# Fitting a nanobody to the helix and strand of a tyrosine phosphatase

A binding site that joins a helix to a strand poses two chemical problems at once: nonpolar surface must be covered, and polar groups need partners to replace the water they lose. The site studied here, on a protein-tyrosine-phosphatase from the Terrabacteria group, combined a helix bearing alanines, glutamines and aspartates with a strand bearing arginine and histidines.

Target sequence: MANYHELIEGKVYIGGENALLEALQEQEITDVFDLRDTGTKAEGFPEHVTRHHFPIVEDEGGQEDSVQAAIQAVTAAVNDGKTVYFHCAGGRNRTGTVATGVLLELGHAANVEEAEALAKEKRPDINIKQDMRDILKGFYSSK

Starting nanobody: DVQLQASGGGSVQAGGSLRLSCVASQNIFSNGWVGWYRQVPGSQRERVALIVLDLTAYAGSVEGRFTISRDNAKNSIYLQMNNLKPEDSAVYYCRAVSERDYWGQGTQVTVSS

Predicted structure:
Amino acid sequence: MANYHELIEGKVYIGGENALLEALQEQEITDVFDLRDTGTKAEGFPEHVTRHHFPIVEDEGGQEDSVQAAIQAVTAAVNDGKTVYFHCAGGRNRTGTVATGVLLELGHAANVEEAEALAKEKRPDINIKQDMRDILKGFYSSK
Amino acid sequence: DVQLQASGGGSVQAGGSLRLSCVASQNIFSNGWVGWYRQVPGSQRERVALIVLDLTAYAGSVEGRFTISRDNAKNSIYLQMNNLKPEDSAVYYCRAVSERDYWGQGTQVTVSS
Repeated sequence: MANYHELIEGKVYIGGENALLEALQEQEITDVFDLRDTGTKAEGFPEHVTRHHFPIVEDEGGQEDSVQAAIQAVTAAVNDGKTVYFHCAGGRNRTGTVATGVLLELGHAANVEEAEALAKEKRPDINIKQDMRDILKGFYSSK
Repeated sequence: DVQLQASGGGSVQAGGSLRLSCVASQNIFSNGWVGWYRQVPGSQRERVALIVLDLTAYAGSVEGRFTISRDNAKNSIYLQMNNLKPEDSAVYYCRAVSERDYWGQGTQVTVSS
């Protein structure tokens, strides 16, 4: 079973760092968003694929802008017709957080709870921590 | 070691304009996101403007008056500030987030009534 999953058909793939090269071999991904706070470019990373580094630090305050920037960057790439992969280390917390935001920005869900549920349906490994869920609710809660 | 150098601050009358510059010692503005923040003494730094890929975003208090831009060939980002108001007075900081979280040392903007 693949260690990465399709979040949005033909456009958005998500997983951990360990599935990155497999995803790149199997899918026509042009843009990779690395959400790890300290990760480096993988050995064997293809020259024709663009790596973007949008670090999000776990278990530390002040990550609202970093999470927002990652969601906006992925959304912009998808709206520009790109096929994307995004990942953190394990593809669970930070990846799930950004996946939830991307689903909301692209109109696939009406609220954070629905978007998270949809993301988990696509990738059961997703496990968003409370601090990240609070950040998402800060962005997407109505008044 | 990457260094960000912010400049272009100064004193100006209300209604005036300033252009802030931030120059990086290496190419760090092309792979992540960048922005300008400001801080009044005794307050938290507040976000003023961001560039994320091709998108720009602004704080509501500056939208329509400020413009952020990037010139990757010069390793620079800019903030054009028009129709300045006394409440825009602050130390302005550039920020780049890519491999690491980099901050400039700040440039003072003072707007007189």

Residues are numbered sequentially along each chain, not by an antibody scheme. Every structure and every verdict on binding came from computation, and none was measured.

In the starting model, the binder's second complementarity-determining region (CDR2) lay against the helix through Val52, Leu53 and Leu55, while Trp33 of CDR1 covered target Phe54, Asp65, Ser66 and Ala69. Framework residues Tyr37 and Arg47 engaged target Asp65, and Val97 of CDR3 rested on target Pro55. Each design introduced swaps into the incumbent, the best binder up to that point.

## 1. Ser98His

Ser98 in CDR3 shared a backbone hydrogen bond with target His53. In a word, the prediction for Ser98His was "worse". The variant could not be placed reliably on the target, so contacts offered no explanation, although a bulky ring may have fitted poorly beside the strand.

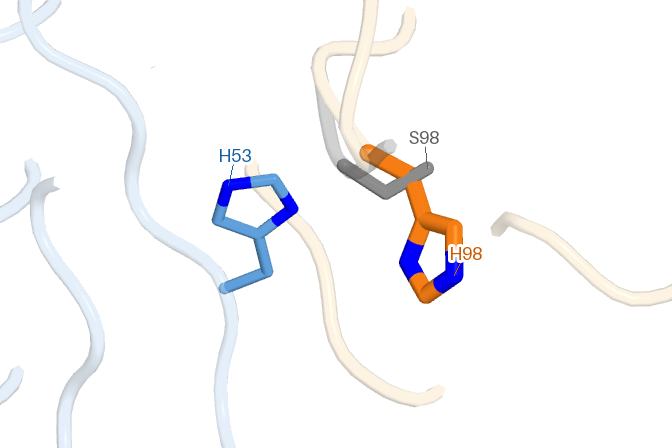
Ser98His laid onto the earlier pose, with the old side chain in gray, the new one in orange and target His53 in blue. The close-ups each come from a single predicted structure, whose polar contacts are dashed; only those that persist from model to model count as bonds in the text.

## 2. Ser98Asp + Glu99Arg

This pair changed Ser98 together with Glu99, which grazed target Asp37, Gly39, Arg51 and His53. The model suggested that the swaps left affinity lower than before. No dependable complex emerged. Arginine might have been repelled by target Arg51, but its effect could not be separated from that of the aspartate.

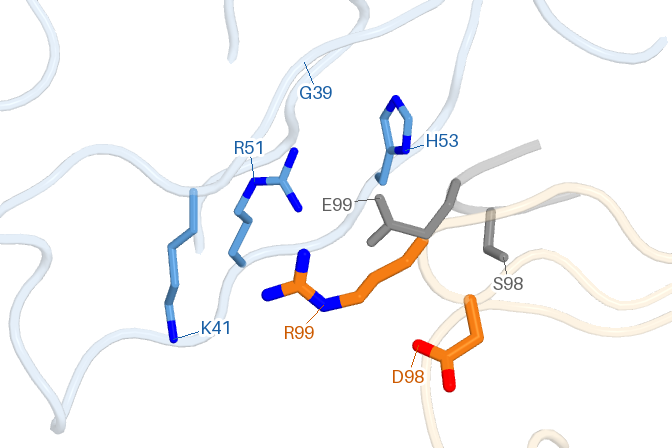
Ser98Asp + Glu99Arg with target Gly39, Lys41, Arg51 and His53.

## 3. Ala57Leu

Ala57 in CDR2 had no lasting contact with the target. What Ala57Leu produced was much tighter predicted binding, and this design became the incumbent. The leucine only brushed target Gln72, while binder Glu99 gained a backbone hydrogen bond to target His53. A longer nonpolar side chain may have steadied the binder against the helix, though so light a contact hardly explained the size of the gain.

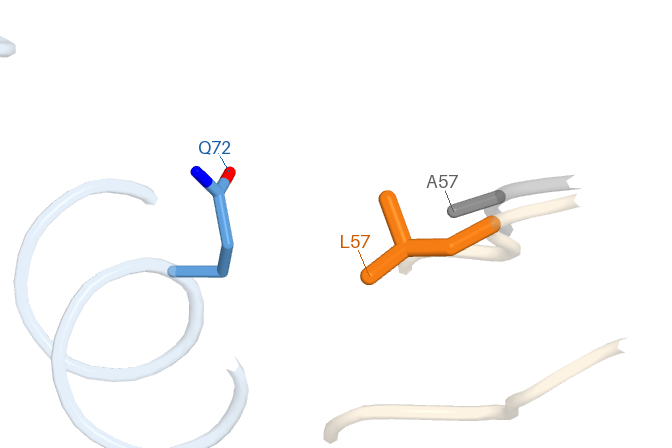
Ala57Leu beside target Gln72.

## 4. Leu53Lys + Glu99Gly

Leu53 nestled against target Phe33, His52, Phe54 and Ala73. Binder Glu99 now formed a salt bridge with target Arg51, and both hydrogen-bonded to and leaned on target His53. The doubly swapped form was predicted to perform far worse than the incumbent, and its position on the target was uncertain. Placing a charge in a largely nonpolar patch and deleting a salt-bridging side chain were both plausible causes.

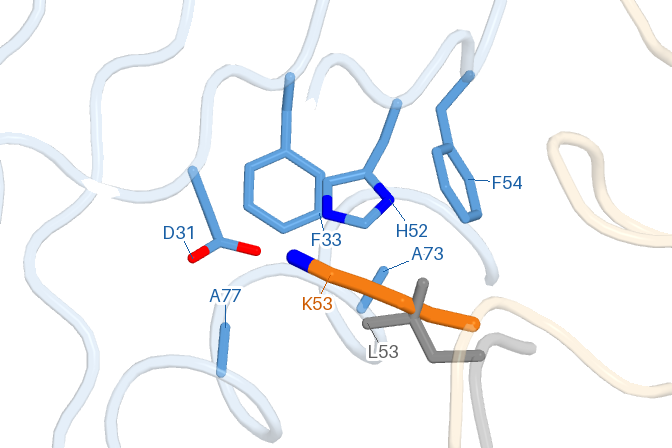
Leu53Lys laid onto the earlier pose, among target Phe33, His52, Phe54, Ala73 and Ala77.

## 5. Val52Ala + Asp54Thr

Val52 touched target Phe54, Ala69, Gln72 and Ala73, whereas binder Asp54 had no regular partner. With both swaps, the modelled binder gripped the target better, and the pair was carried forward.

Ala52 sat on target Ala69 and Ala73, and Thr54 skimmed target Ala76. Binder Leu50, Leu53 and Leu57 reached target Ala69, Ala77 and Gln68, respectively. In exchange, Leu53 left target His52 and Phe54, and Glu99 lost its backbone bond to target His53. The smaller residue at 52 perhaps let CDR2 settle onto the helix, but removing the charge at 54 could also have contributed.

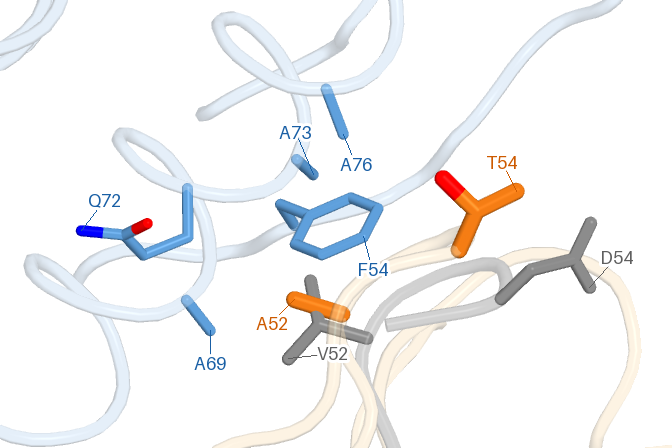
Val52Ala + Asp54Thr with target Phe54, Ala69, Gln72, Ala73 and Ala76.

## 6. Gly32Val

Gly32 in CDR1 lay in faint contact with target His53 and Phe54. Summed up briefly, the forecast for Gly32Val was "far worse". No convincing bound arrangement was found. Glycine fits tight spaces and adopts backbone angles that branched valine resists, and either property might have mattered.

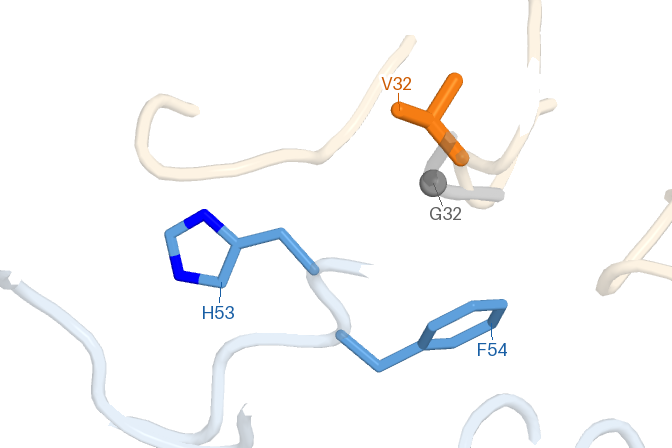
Gly32Val laid onto the earlier pose, next to target His53 and Phe54.

## 7. Ala52Met

Ala52 faced the methyl groups of target Ala69 and Ala73. The model indicated that Ala52Met left affinity much lower than before. Methionine touched target Ala69 and Gln72 but not Ala73, and binder Leu50 lost its hold on target Ala69. The long side chain probably propped CDR2 away from the helix.

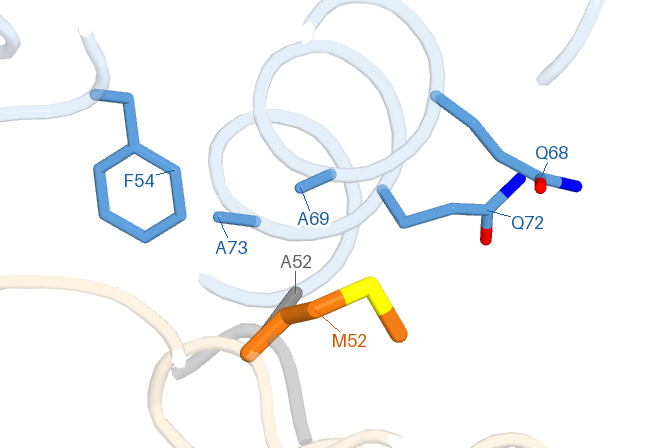
Ala52Met with target Phe54, Gln68, Ala69, Gln72 and Ala73.

## 8. Gly32Arg

This swap put a long, charged side chain where glycine had just reached target His53 and Phe54. What it produced in the calculation was far weaker binding. As with valine, the complex had no trustworthy geometry. Similar results from such different residues suggested a constraint of space or backbone shape.

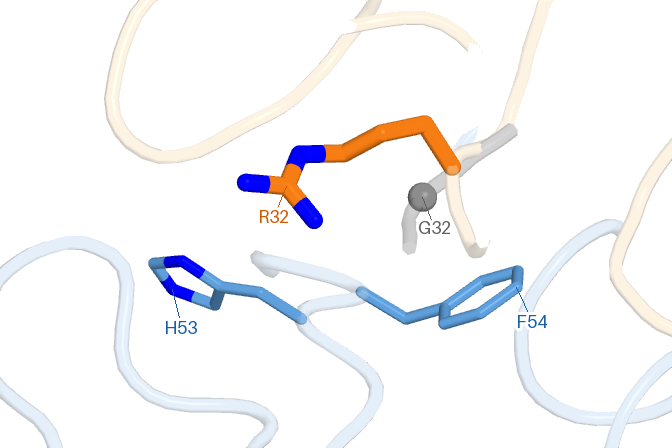
Gly32Arg laid onto the earlier pose, near target His53 and Phe54.

## 9. Leu53Tyr + Glu99Asp

Leu53 now rested on target Ala73 and Ala77, while Glu99 engaged target Arg51 and His53. The form bearing both swaps was predicted to outperform the incumbent, and replaced it.

Tyr53 kept the leucine's contacts and added target His52 and Ala76. Asp99 preserved the salt bridge and hydrogen bond, but no longer lay against target His53. The broad aromatic ring, spanning helix and strand, offered a plausible explanation, although neither swap was made alone in this step.

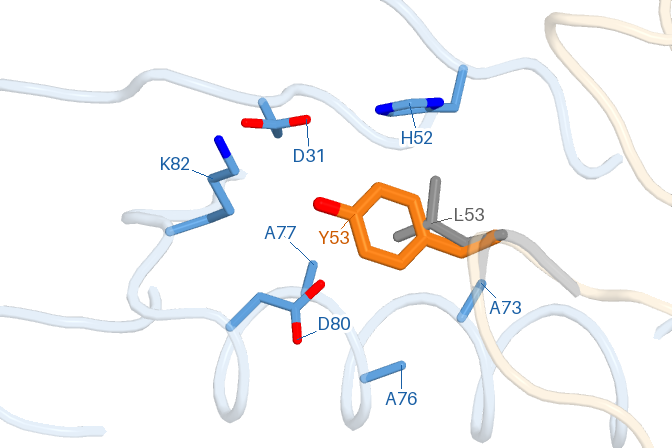
Leu53Tyr with target His52, Ala73, Ala76, Ala77 and Asp80.

## 10. Tyr53Val

Tyr53 stretched from target His52 to Ala73, Ala76 and Ala77. With Tyr53Val, the binder was expected to grip far worse. Valine made no persistent contact, and the nanobody bound in a different pose. A nonpolar side chain apparently needed enough reach to be useful here.

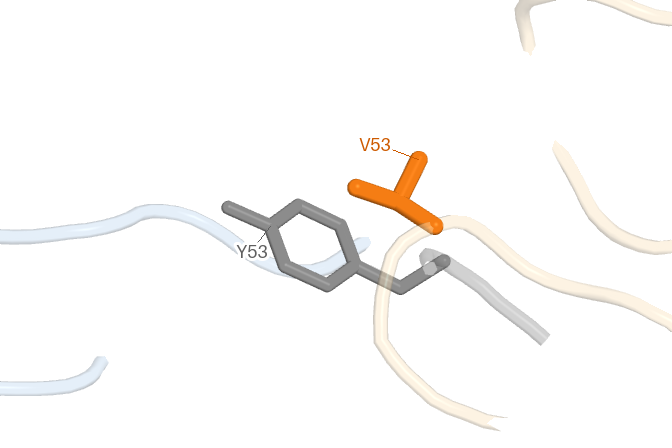
Tyr53Val with the old binder laid onto the new pose and no target residue near enough to draw.

## 11. Leu55Ala

Leu55 in CDR2 lay across target Gln72 and Ala76. In a word, the computed result of Leu55Ala was "better", and the swap was kept. Alanine retained only target Gln72, against which binder Leu57 now also pressed. Trimming one side chain may have allowed its neighbour to seat more closely.

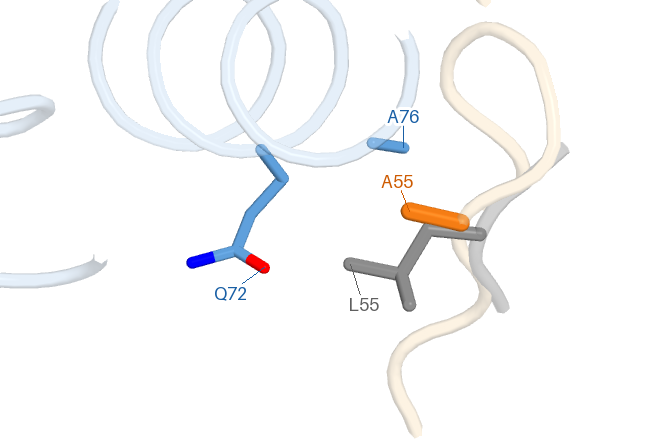
Leu55Ala beside target Gln72 and Ala76.

## 12. Gly32Met

Flexible methionine replaced the glycine that grazed target His53 and Phe54. The model suggested that this left affinity lower than before. Met32 touched the same residues just as lightly, while binder Leu50 parted from target Ala69 and Asp99 lost its hydrogen bond to target His53. The added bulk seemed to disturb the interface without contributing to it.

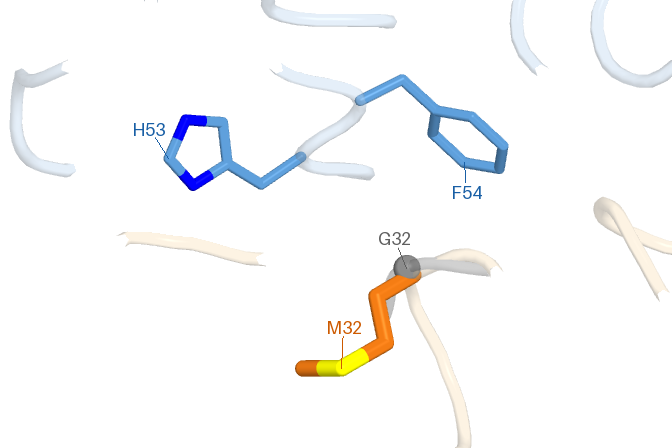
Gly32Met beside target His53 and Phe54.

## 13. Asp99Glu

In the incumbent, Asp99 hydrogen-bonded to target His53, but its salt bridge was no longer evident. What restoring glutamate produced was essentially unaltered predicted binding, so aspartate stayed. Glu99 kept the hydrogen bond, leaned on target His53 and paired with target Arg51. Competition from water may have limited the value of these additions. The tie also pointed to tyrosine as the likelier source of the gain in design 9.

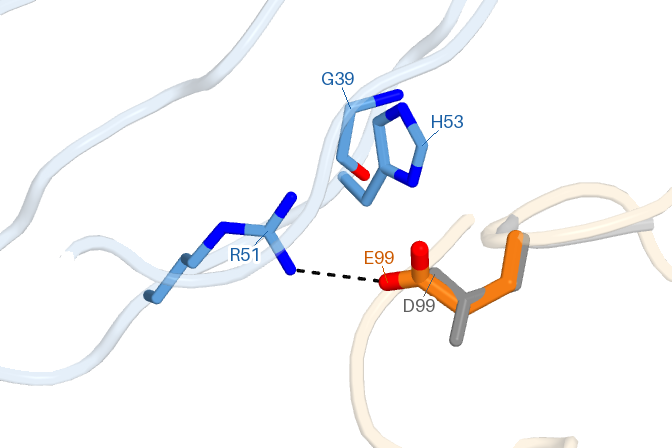
Asp99Glu with target Gly39, Arg51 and His53.

## 14. Asp99Asn

This swap neutralized the aspartate bonded to target His53 while preserving its size. In the model, the Asp99Asn form performed on a par with the incumbent, which was retained. Asn99 made a backbone hydrogen bond with target His53, and binder Leu50 lost contact with target Ala69. A negative charge at 99 thus appeared dispensable.

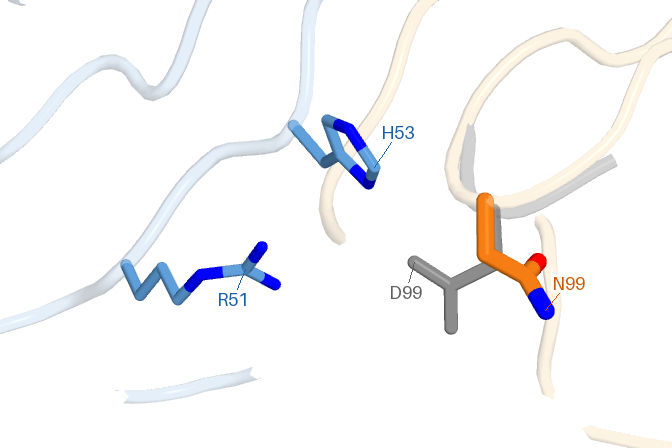
Asp99Asn with target Arg51 and His53.

## 15. Ala52Leu

Ala52 was by now tucked against target Phe54, Ala69 and Ala73. With Ala52Leu, the binder's predicted grip was far worse. Like methionine, leucine met target Ala69 and Gln72. Binder Leu50 came away from target Ala69, as did Ala55 and Leu57 from target Gln72. These losses along CDR2 suggested that a large residue at 52 acted as a wedge.

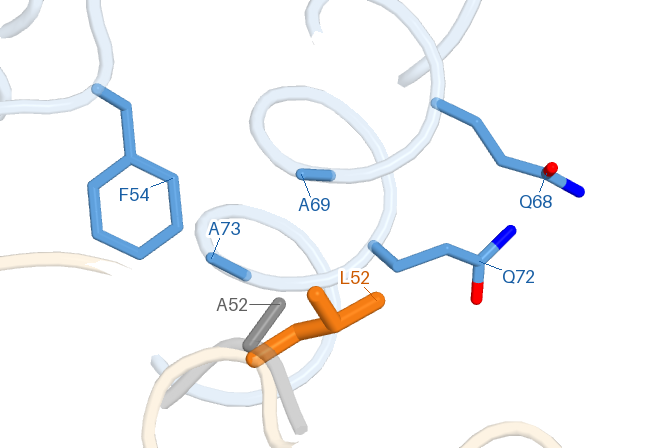
Ala52Leu with target Phe54, Gln68, Ala69, Gln72 and Ala73.

## 16. Tyr53Asp + Leu57Ala

Tyr53 covered target His52, Ala73, Ala76 and Ala77, and Leu57 lay along target Gln68 and Gln72. The computed verdict on the pair was, in short, "far worse". No reliable complex was obtained. Both swaps probably cost something, since one offered a carboxylate to nonpolar alanines and the other reversed design 3.

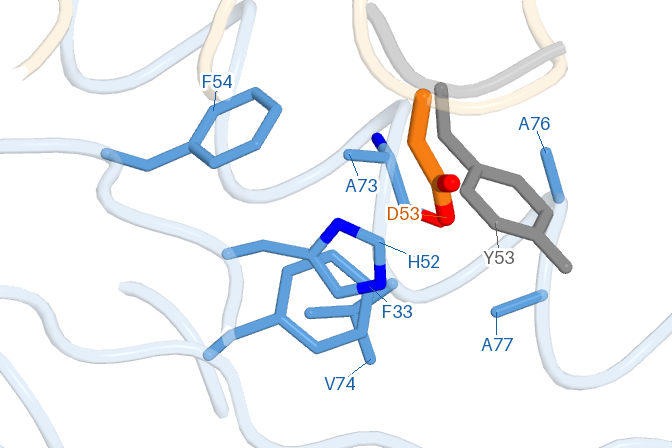
Tyr53Asp laid onto the earlier pose, among target Phe33, His52, Phe54, Ala73, Ala76 and Ala77.

## 17. Asn31Asp + Gly32Ser

Asn31 in CDR1 was hydrogen-bonded to target His53, backbone to backbone, and Gly32 lightly touched target His53 and Phe54. The model suggested that the pair left affinity lower than before. Asp31 kept the backbone bond, and Ser32 brushed only target His53. Binder Leu50 lost target Ala69, and Asp99 lost its bond to target His53. The same losses had followed Gly32Met, which cast suspicion on the serine without excluding the new charge.

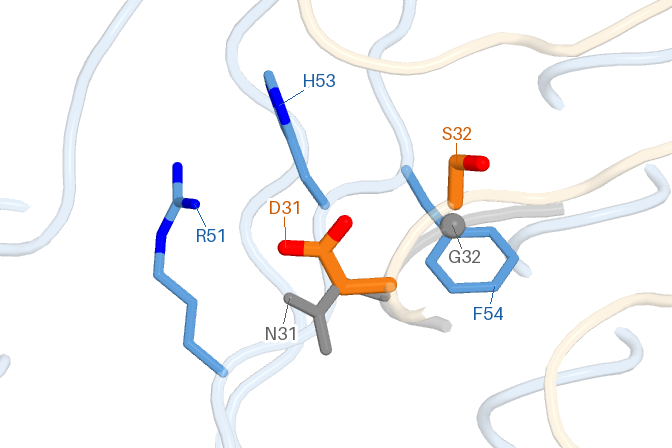
Asn31Asp + Gly32Ser with target Arg51, His53 and Phe54.

## The resulting binder

Design 11 was the best overall. It carried Val52Ala + Leu53Tyr + Asp54Thr + Leu55Ala + Ala57Leu + Glu99Asp, had a confidently modelled interface, and was predicted to bind far better than the starting nanobody.

Final sequence: DVQLQASGGGSVQAGGSLRLSCVASQNIFSNGWVGWYRQVPGSQRERVALIAYTATLYAGSVEGRFTISRDNAKNSIYLQMNNLKPEDSAVYYCRAVSDRDYWGQGTQVTVSS

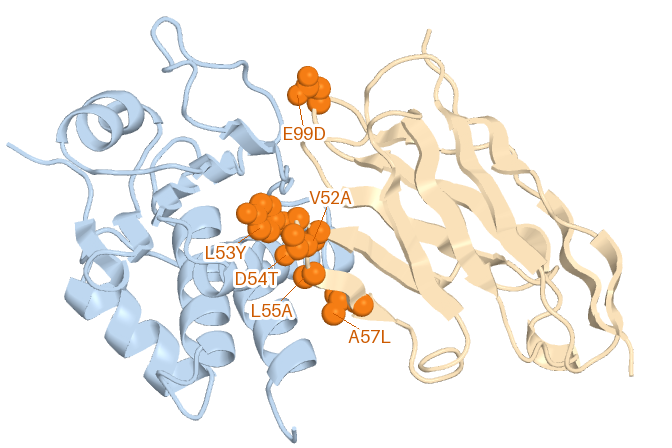
The final complex, with the target in pale blue, the binder in pale orange and side chains that differ from the start as orange spheres.

## What the target asked of a binder

The predictions favored a CDR2 shaped closely to the target helix. That meant a small residue at binder position 52 opposite target Ala69 and Ala73, a broad aromatic at 53 reaching from target His52 to Ala77, alanine over leucine at 55, and leucine at 57 along target Gln68 and Gln72. Binder position 99 was more tolerant, accepting aspartate, glutamate or asparagine, each hydrogen-bonded to target His53.

Binder Trp33, Leu50 and Val97 supplied further packing, Tyr37 and Arg47 served as polar partners for target Asp65, and the backbone of Asn31 bonded to the strand. None was varied on its own, so their preferences remained unknown.

The predictions disfavored bulk at binder position 52, a short side chain at 53 and every tested replacement of Gly32. Designs that altered Ser98 or placed a charge at 53 also had weaker predicted binding, although most of that evidence came from paired swaps.